The target is a DUF1120 domain-containing protein from Pseudomonas.

Target sequence: MKKTIRIAALAAMLLPVSAMAESVDLNVIGTIIPTACIPAFAGGGTVDLRKISAATLNQTTQTILAGRDVSLTINCDAVAQVEVSVRDNREATKLPGISDGTGQTDPALFFGLGDINGTRIGGFALRHGTPETDGTGRALLTRASFLSPWQVPTSTLVRNAPDLYSWGISAATGPIGARHHAFPMHLLPIIGPSNALPIANEIPLDGSVTFDIFYI

Starting nanobody, numbered sequentially along its chain: QVQLVESGGGLVQAGGSLRLSCAASGRTLSDLVVGWYRQAPGKQRELVAAILTSGYIAYGDFVKGRFTISRGNAKNTVYLQMNSLSVEDTAVYYCAATDRPPGSKRWLLPEGYDYWGQGTQVTVSS

Structure prediction before any mutation:
Amino acid sequence: MKKTIRIAALAAMLLPVSAMAESVDLNVIGTIIPTACIPAFAGGGTVDLRKISAATLNQTTQTILAGRDVSLTINCDAVAQVEVSVRDNREATKLPGISDGTGQTDPALFFGLGDINGTRIGGFALRHGTPETDGTGRALLTRASFLSPWQVPTSTLVRNAPDLYSWGISAATGPIGARHHAFPMHLLPIIGPSNALPIANEIPLDGSVTFDIFYI
Amino acid sequence: QVQLVESGGGLVQAGGSLRLSCAASGRTLSDLVVGWYRQAPGKQRELVAAILTSGYIAYGDFVKGRFTISRGNAKNTVYLQMNSLSVEDTAVYYCAATDRPPGSKRWLLPEGYDYWGQGTQVTVSS
Repeated sequence: MKKTIRIAALAAMLLPVSAMAESVDLNVIGTIIPTACIPAFAGGGTVDLRKISAATLNQTTQTILAGRDVSLTINCDAVAQVEVSVRDNREATKLPGISDGTGQTDPALFFGLGDINGTRIGGFALRHGTPETDGTGRALLTRASFLSPWQVPTSTLVRNAPDLYSWGISAATGPIGARHHAFPMHLLPIIGPSNALPIANEIPLDGSVTFDIFYI
Repeated sequence: QVQLVESGGGLVQAGGSLRLSCAASGRTLSDLVVGWYRQAPGKQRELVAAILTSGYIAYGDFVKGRFTISRGNAKNTVYLQMNSLSVEDTAVYYCAATDRPPGSKRWLLPEGYDYWGQGTQVTVSS
């Protein structure tokens, strides 16, 4: 009988891939609607803040980091009116009392950035830019619920769900229909006081939001 | 075939709490939009809360932060935690579900739901 040569199919030591990066996640999670529109983020929905030196963090106050531009695109196969809501997937990790540096502190204006062993790291804000439809700049519109009238936003920051956003000519005329929608935003990361964080070790950032898209 | 069974109703004193459960057979509830509706005698059914397949949650205006809808982890169940109950909350509470796309917002109306439970009575005494 011939000896069977066993190729050592030793299970490769597939250690967990160490993908530890300084990052701020922006995932567009929602139901893709079979009939009309596909949302996407330029760059694939991940904001990587890379490495942030602990030496750059304020010890006794929050630190506002350099922001990043993001843009939601919604591409429809026909003219459609849309509205969006932003849901915080890390709400329990939102550090109380953070601010965007202009006096805005309402927790509904901020999103969680993760925790480490129960210690909340900070949060982030999304400063809204000028929406576009088919390349034309539009007014940003907001409403508190699907039954509320459209209004001009009272804050430069995007509010958490259930608040809704759309865009058009004015609040009076309401959302405009288009094939191509763009909603640019500026992500503003905010880190809590470093004296309250375990900065002797790496601290992964873990923010996550879902954009839910609705037709009007 | 989807069957929905509500439980957890009953008599409770004003200011009290109840937790309603909706258990499903035939389908996985996490694949469905699930809504809680209520109907008081002589009134139309009204939305209490809905949870979409994405996890988006909406509440009726009268809820005012008193109720919380959630999905059960290892169970095929959706819950409605009702706190600070008042006499105006007395109604039959219904669980409903649909697999229709949530972007159309049909789930805001009872007509947008394909499957209904038989209801559970909630009675709030003063």

Every structure described here, and every gain, loss or tie, is computed rather than measured.

Round 1 makes the edit G103→L in the binder's CDR3, where the glycine forms a backbone-to-backbone hydrogen bond with target Y215. As far as predicted binding goes, the edit is strongly detrimental. The variant cannot be placed on the target with confidence. A backbone this close to its partner probably leaves little room for leucine, and the starting design remains the running best.

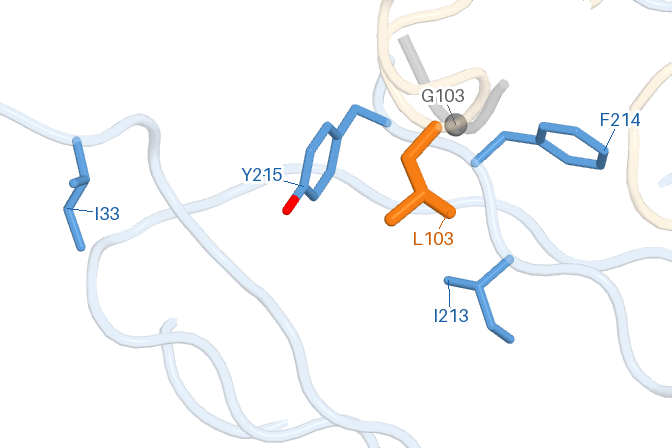
G103→L, with the old residue in gray, the new one in orange, and target I33, I213, F214 and Y215 in blue. These views use one predicted model apiece and draw its polar contacts as dashes; the discussion ignores those that don't recur across predictions.

Round 2 tries G103→A, at the same glycine bonded to target Y215. This variant is predicted to bind more tightly than the running best. Alanine keeps the backbone hydrogen bond and also rests against Y215, so a single methyl group seems to add contact without crowding. A103 is carried forward.

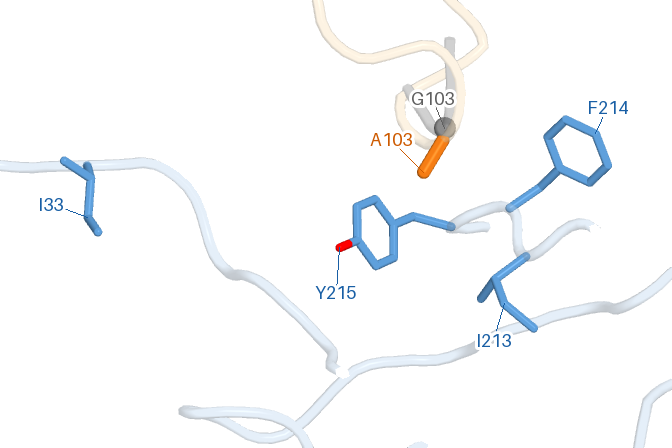
G103→A beside target I33, I213, F214 and Y215.

Round 3 combines Y56→F in CDR2 with A103→L. The tyrosine lies against target S85, F146, D212 and F214, while the alanine bonds to and touches target Y215. With both edits, the complex is expected to form less readily. No reliable pose emerges. Round 1 makes leucine the likelier culprit, though this pair alone cannot separate the two effects.

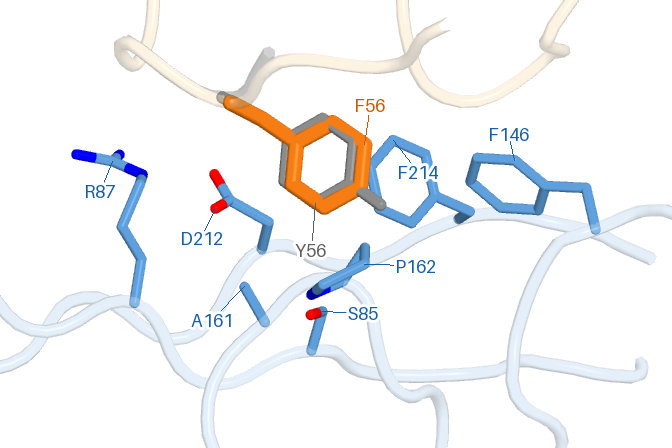
Y56→F, one of the two edits, among target S85, F146, D212 and F214.

Round 4 makes D114→E at a CDR3 position with no lasting target contact. For predicted binding, the edit is neutral. Glutamate finds no steady partner either, and keeping the same charge away from the interface plausibly changes little. The running best retains D114.

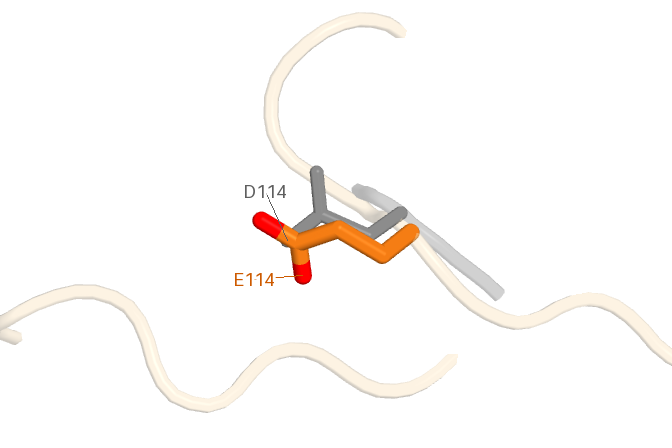
D114→E, with no target residue near enough to draw.

Round 5 tests S104→I in CDR3, where the serine only grazes target Y215. The variant is modelled as binding far less tightly than the running best. Its position on the target becomes uncertain. So slight a contact does not explain the loss, although a larger, wholly nonpolar side chain may disturb the loop.

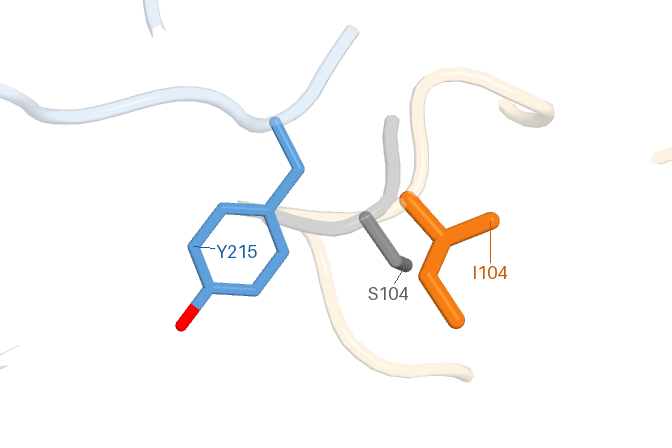
S104→I next to target Y215.

Round 6 takes Y56→F alone, editing the ring that meets target S85, F146, D212 and F214. The complex is predicted to form more readily, and F56 joins the running best. Phenylalanine touches the same residues, so the contacts leave the gain unexplained. Perhaps the tyrosine hydroxyl gives up water without finding a good partner. The loss in round 3 now points more firmly to A103→L.

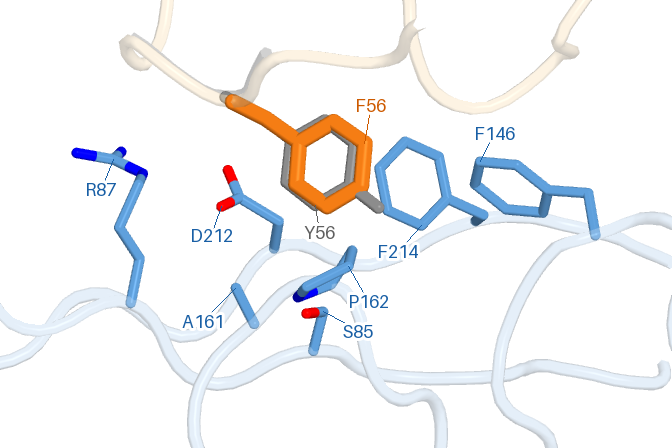
Y56→F among target S85, F146, A161, P162, D212 and F214.

Round 7 pairs S54→Q with F56→D, both in CDR2. The serine has a backbone hydrogen bond to target R87 and another hydrogen bond to target D212, which the F56 ring also touches along with S85, F146 and F214. In terms of computed binding, the pair is very harmful. No dependable arrangement is found. Glutamine may be too long to replace serine, and aspartate puts a negative charge near D212, but either edit could be responsible.

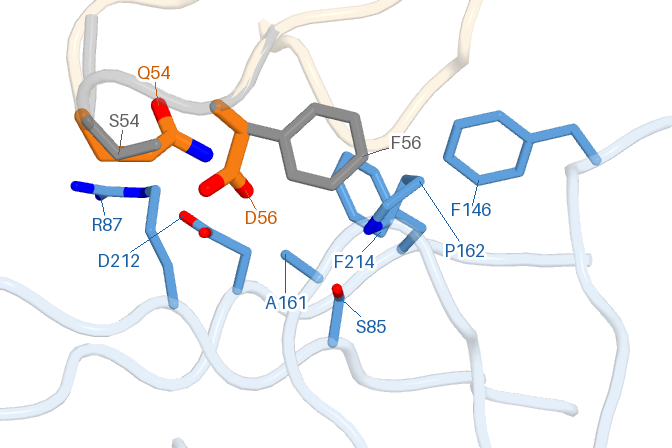
S54→Q and F56→D laid onto the earlier design's pose, near target S85, R87, F146, D212 and F214.

Round 8 makes A103→Y, replacing the methyl group that rests on target Y215. Predicted binding is far weaker than for the running best. Yet tyrosine keeps both the backbone hydrogen bond and the packing with Y215, so the contacts do not account for the drop. As with leucine, the extra bulk may strain the fit.

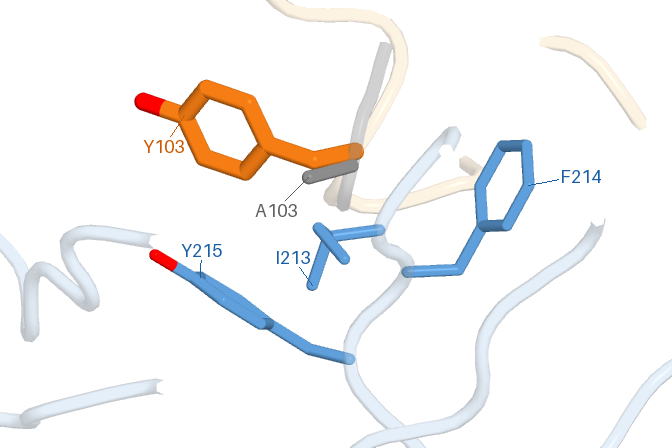
A103→Y beside target I213, F214 and Y215.

Round 9 combines A103→F, again beside target Y215, with K105→R. This CDR3 lysine forms a salt bridge with target E83, lies along F146 and F214, hydrogen bonds to the Y215 backbone, and sits near the target's positively charged R143. After these edits, the complex is expected to form much less readily. The binder has no trustworthy placement. Bulk at 103 could suffice to explain this, so arginine's own effect remains unknown.

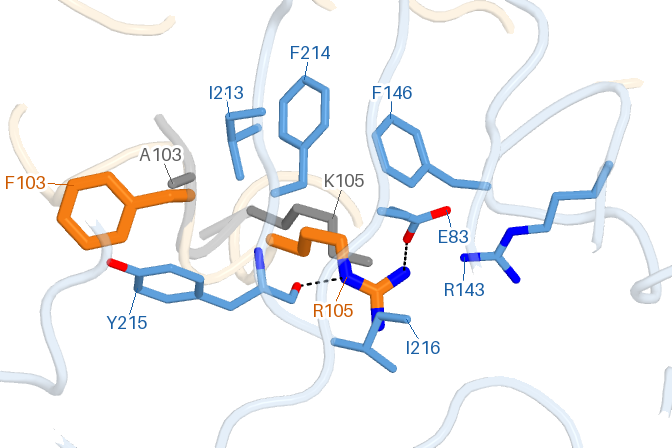
K105→R and A103→F with target E83, R143, F146, F214 and Y215.

Round 10 tries F56→H at the ring seated against target S85, F146, D212 and F214. Where predicted binding is concerned, the edit is highly detrimental. The pose is left unresolved. Histidine is aromatic but smaller and more polar, which suggests that this site favors a hydrophobic ring.

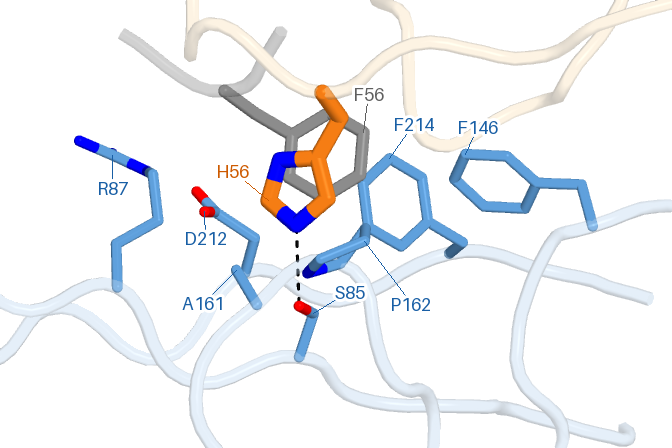
F56→H among target S85, F146, D212 and F214.

Round 11 makes W107→Y in CDR3, where tryptophan leans on target F146 and F214. This variant is predicted to hold the target much less tightly than the running best. No convincing complex results. Tyrosine's smaller ring probably cannot cover the two phenylalanines as the broad indole does.

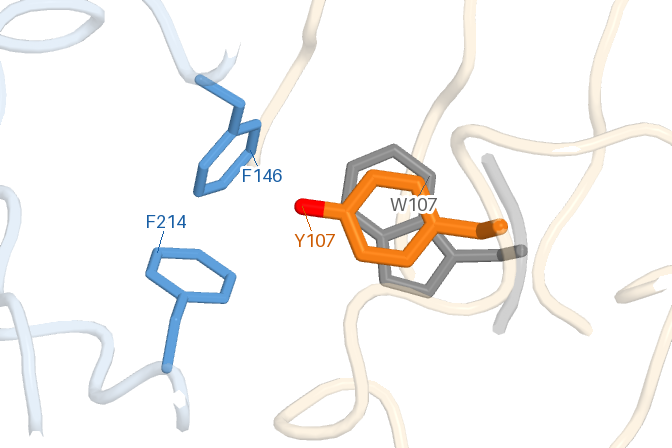
W107→Y beside target F146 and F214.

Round 12 tests F56→D alone, replacing the ring that contacts target S85, F146, D212 and F214. The modelled complex forms far less readily. Its geometry is uncertain, likely because aspartate removes nonpolar surface and brings a like charge toward D212. This edit is enough to produce a loss like that in round 7, leaving the effect of S54→Q open.

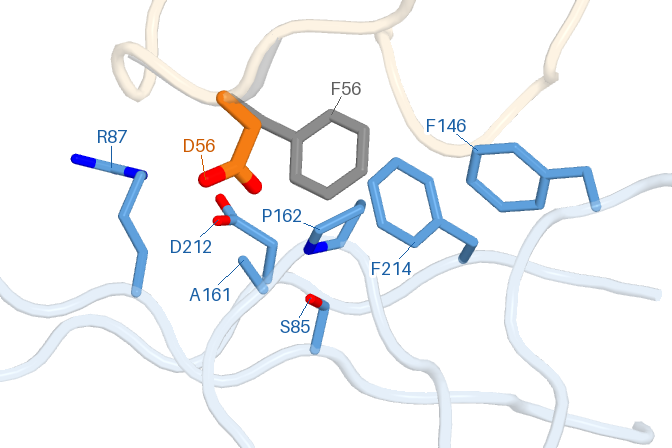
F56→D overlaid on the earlier design's pose, with target S85, F146, D212 and F214.

Round 13 pairs L52→I in CDR2 with S104→T. The leucine presses on target F214, and the serine brushes target Y215. As far as predicted binding goes, the pair is beneficial, and both edits enter the running best. I52 still meets F214 and T104 still only skims Y215, so the contacts neither explain the gain nor assign it to one edit. Threonine branches at its beta carbon just as isoleucine does, so the trouble in round 5 more likely lies in size or the missing hydroxyl than in branching.

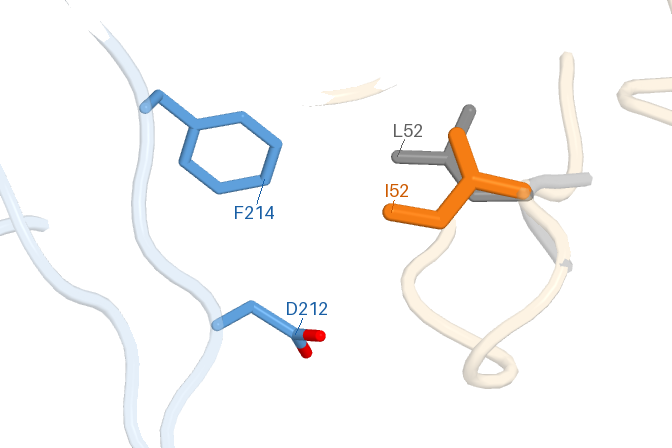
L52→I, one of the two edits, near target D212 and F214.

Round 14 makes G55→K at a CDR2 glycine in light contact with target R87. The variant is expected to bind far less tightly than the running best. It cannot be positioned reliably. Lysine may be repelled by R87, or the loop may need a backbone shape that glycine adopts more easily.

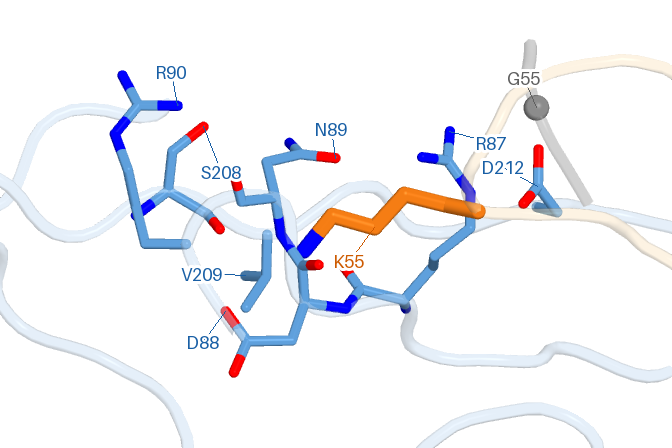
G55→K laid onto the earlier design's pose, near target R87, D88, N89, R90 and D212.

Round 15 combines S54→G with L108→K. The serine hydrogen bonds to target R87 and D212, and the CDR3 leucine sits against target F146. With these edits, the complex is predicted to form much less readily. No clear binding mode appears. Glycine removes a hydroxyl and lysine brings charge to a nonpolar contact, and either or both may matter.

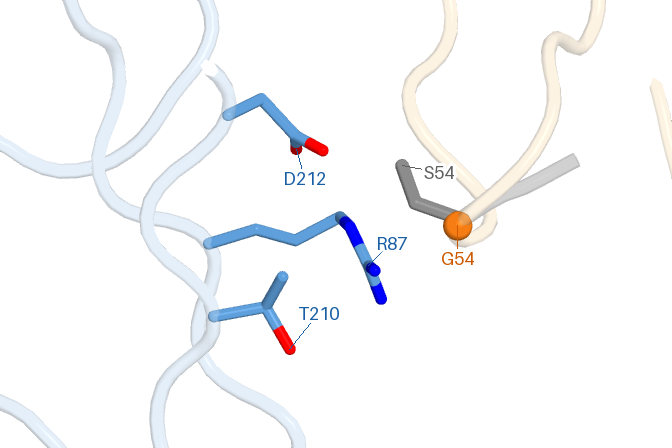
S54→G, one of the two edits, overlaid on the earlier design's pose near target R87, T210 and D212.

Round 16 tries K105→N at the lysine that pairs with target E83 and contacts F146, F214 and Y215. For computed binding, the edit is severely detrimental. Asparagine keeps the contacts with both phenylalanines and the hydrogen bond to the Y215 backbone, but the salt bridge is gone. That bridge appears to be worth more than any relief from repulsion by target R143.

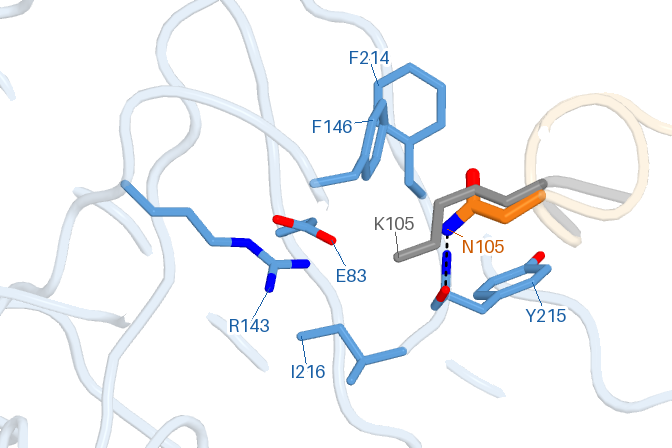
K105→N with target E83, R143, F146, F214 and Y215.

Round 17 makes S54→A at the serine bonded to target R87 and D212. This variant is predicted to bind much more weakly than the running best. The backbone hydrogen bond to R87 survives, while the bond to D212 disappears. Since alanine differs from serine only by the hydroxyl, that lost bond is the likely cause.

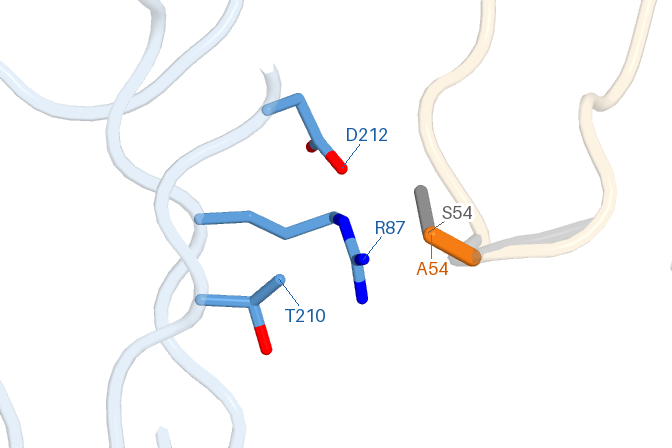
S54→A beside target R87, T210 and D212.

The overall best is the design from round 13, carrying L52→I, Y56→F, G103→A and S104→T. It is predicted to bind far better than the starting nanobody, and its interface is modelled with confidence.

Final sequence: QVQLVESGGGLVQAGGSLRLSCAASGRTLSDLVVGWYRQAPGKQRELVAAIITSGFIAYGDFVKGRFTISRGNAKNTVYLQMNSLSVEDTAVYYCAATDRPPATKRWLLPEGYDYWGQGTQVTVSS

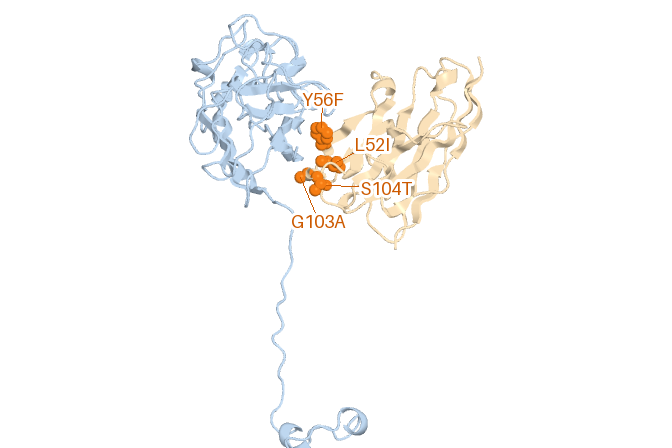
The whole final complex, with the target in pale blue, the binder in pale orange, and side chains that differ from the start as orange spheres.

The predictions favor a binder that covers target F146 and F214 with hydrophobic side chains, supplied here by I52, F56, W107 and L108. Phenylalanine is the best residue tried at 56, where in the final model it also reaches target A161 and P162, and tryptophan is much preferred to tyrosine at 107. Around this patch, the predictions favor two polar anchors: the hydroxyl of binder S54 for target D212, and the positive charge of binder K105 for target E83. Binder position 103 pairs its backbone with target Y215 and does best with alanine. Threonine at 104 and isoleucine at 52 are supported only as a pair.

In the binder, the predictions argue against bulk at 103, isoleucine at 104, lysine in place of G55, histidine or aspartate at 56, and the loss of either polar anchor. They favor small adjustments of shape that leave the hydrogen bonds and the salt bridge intact.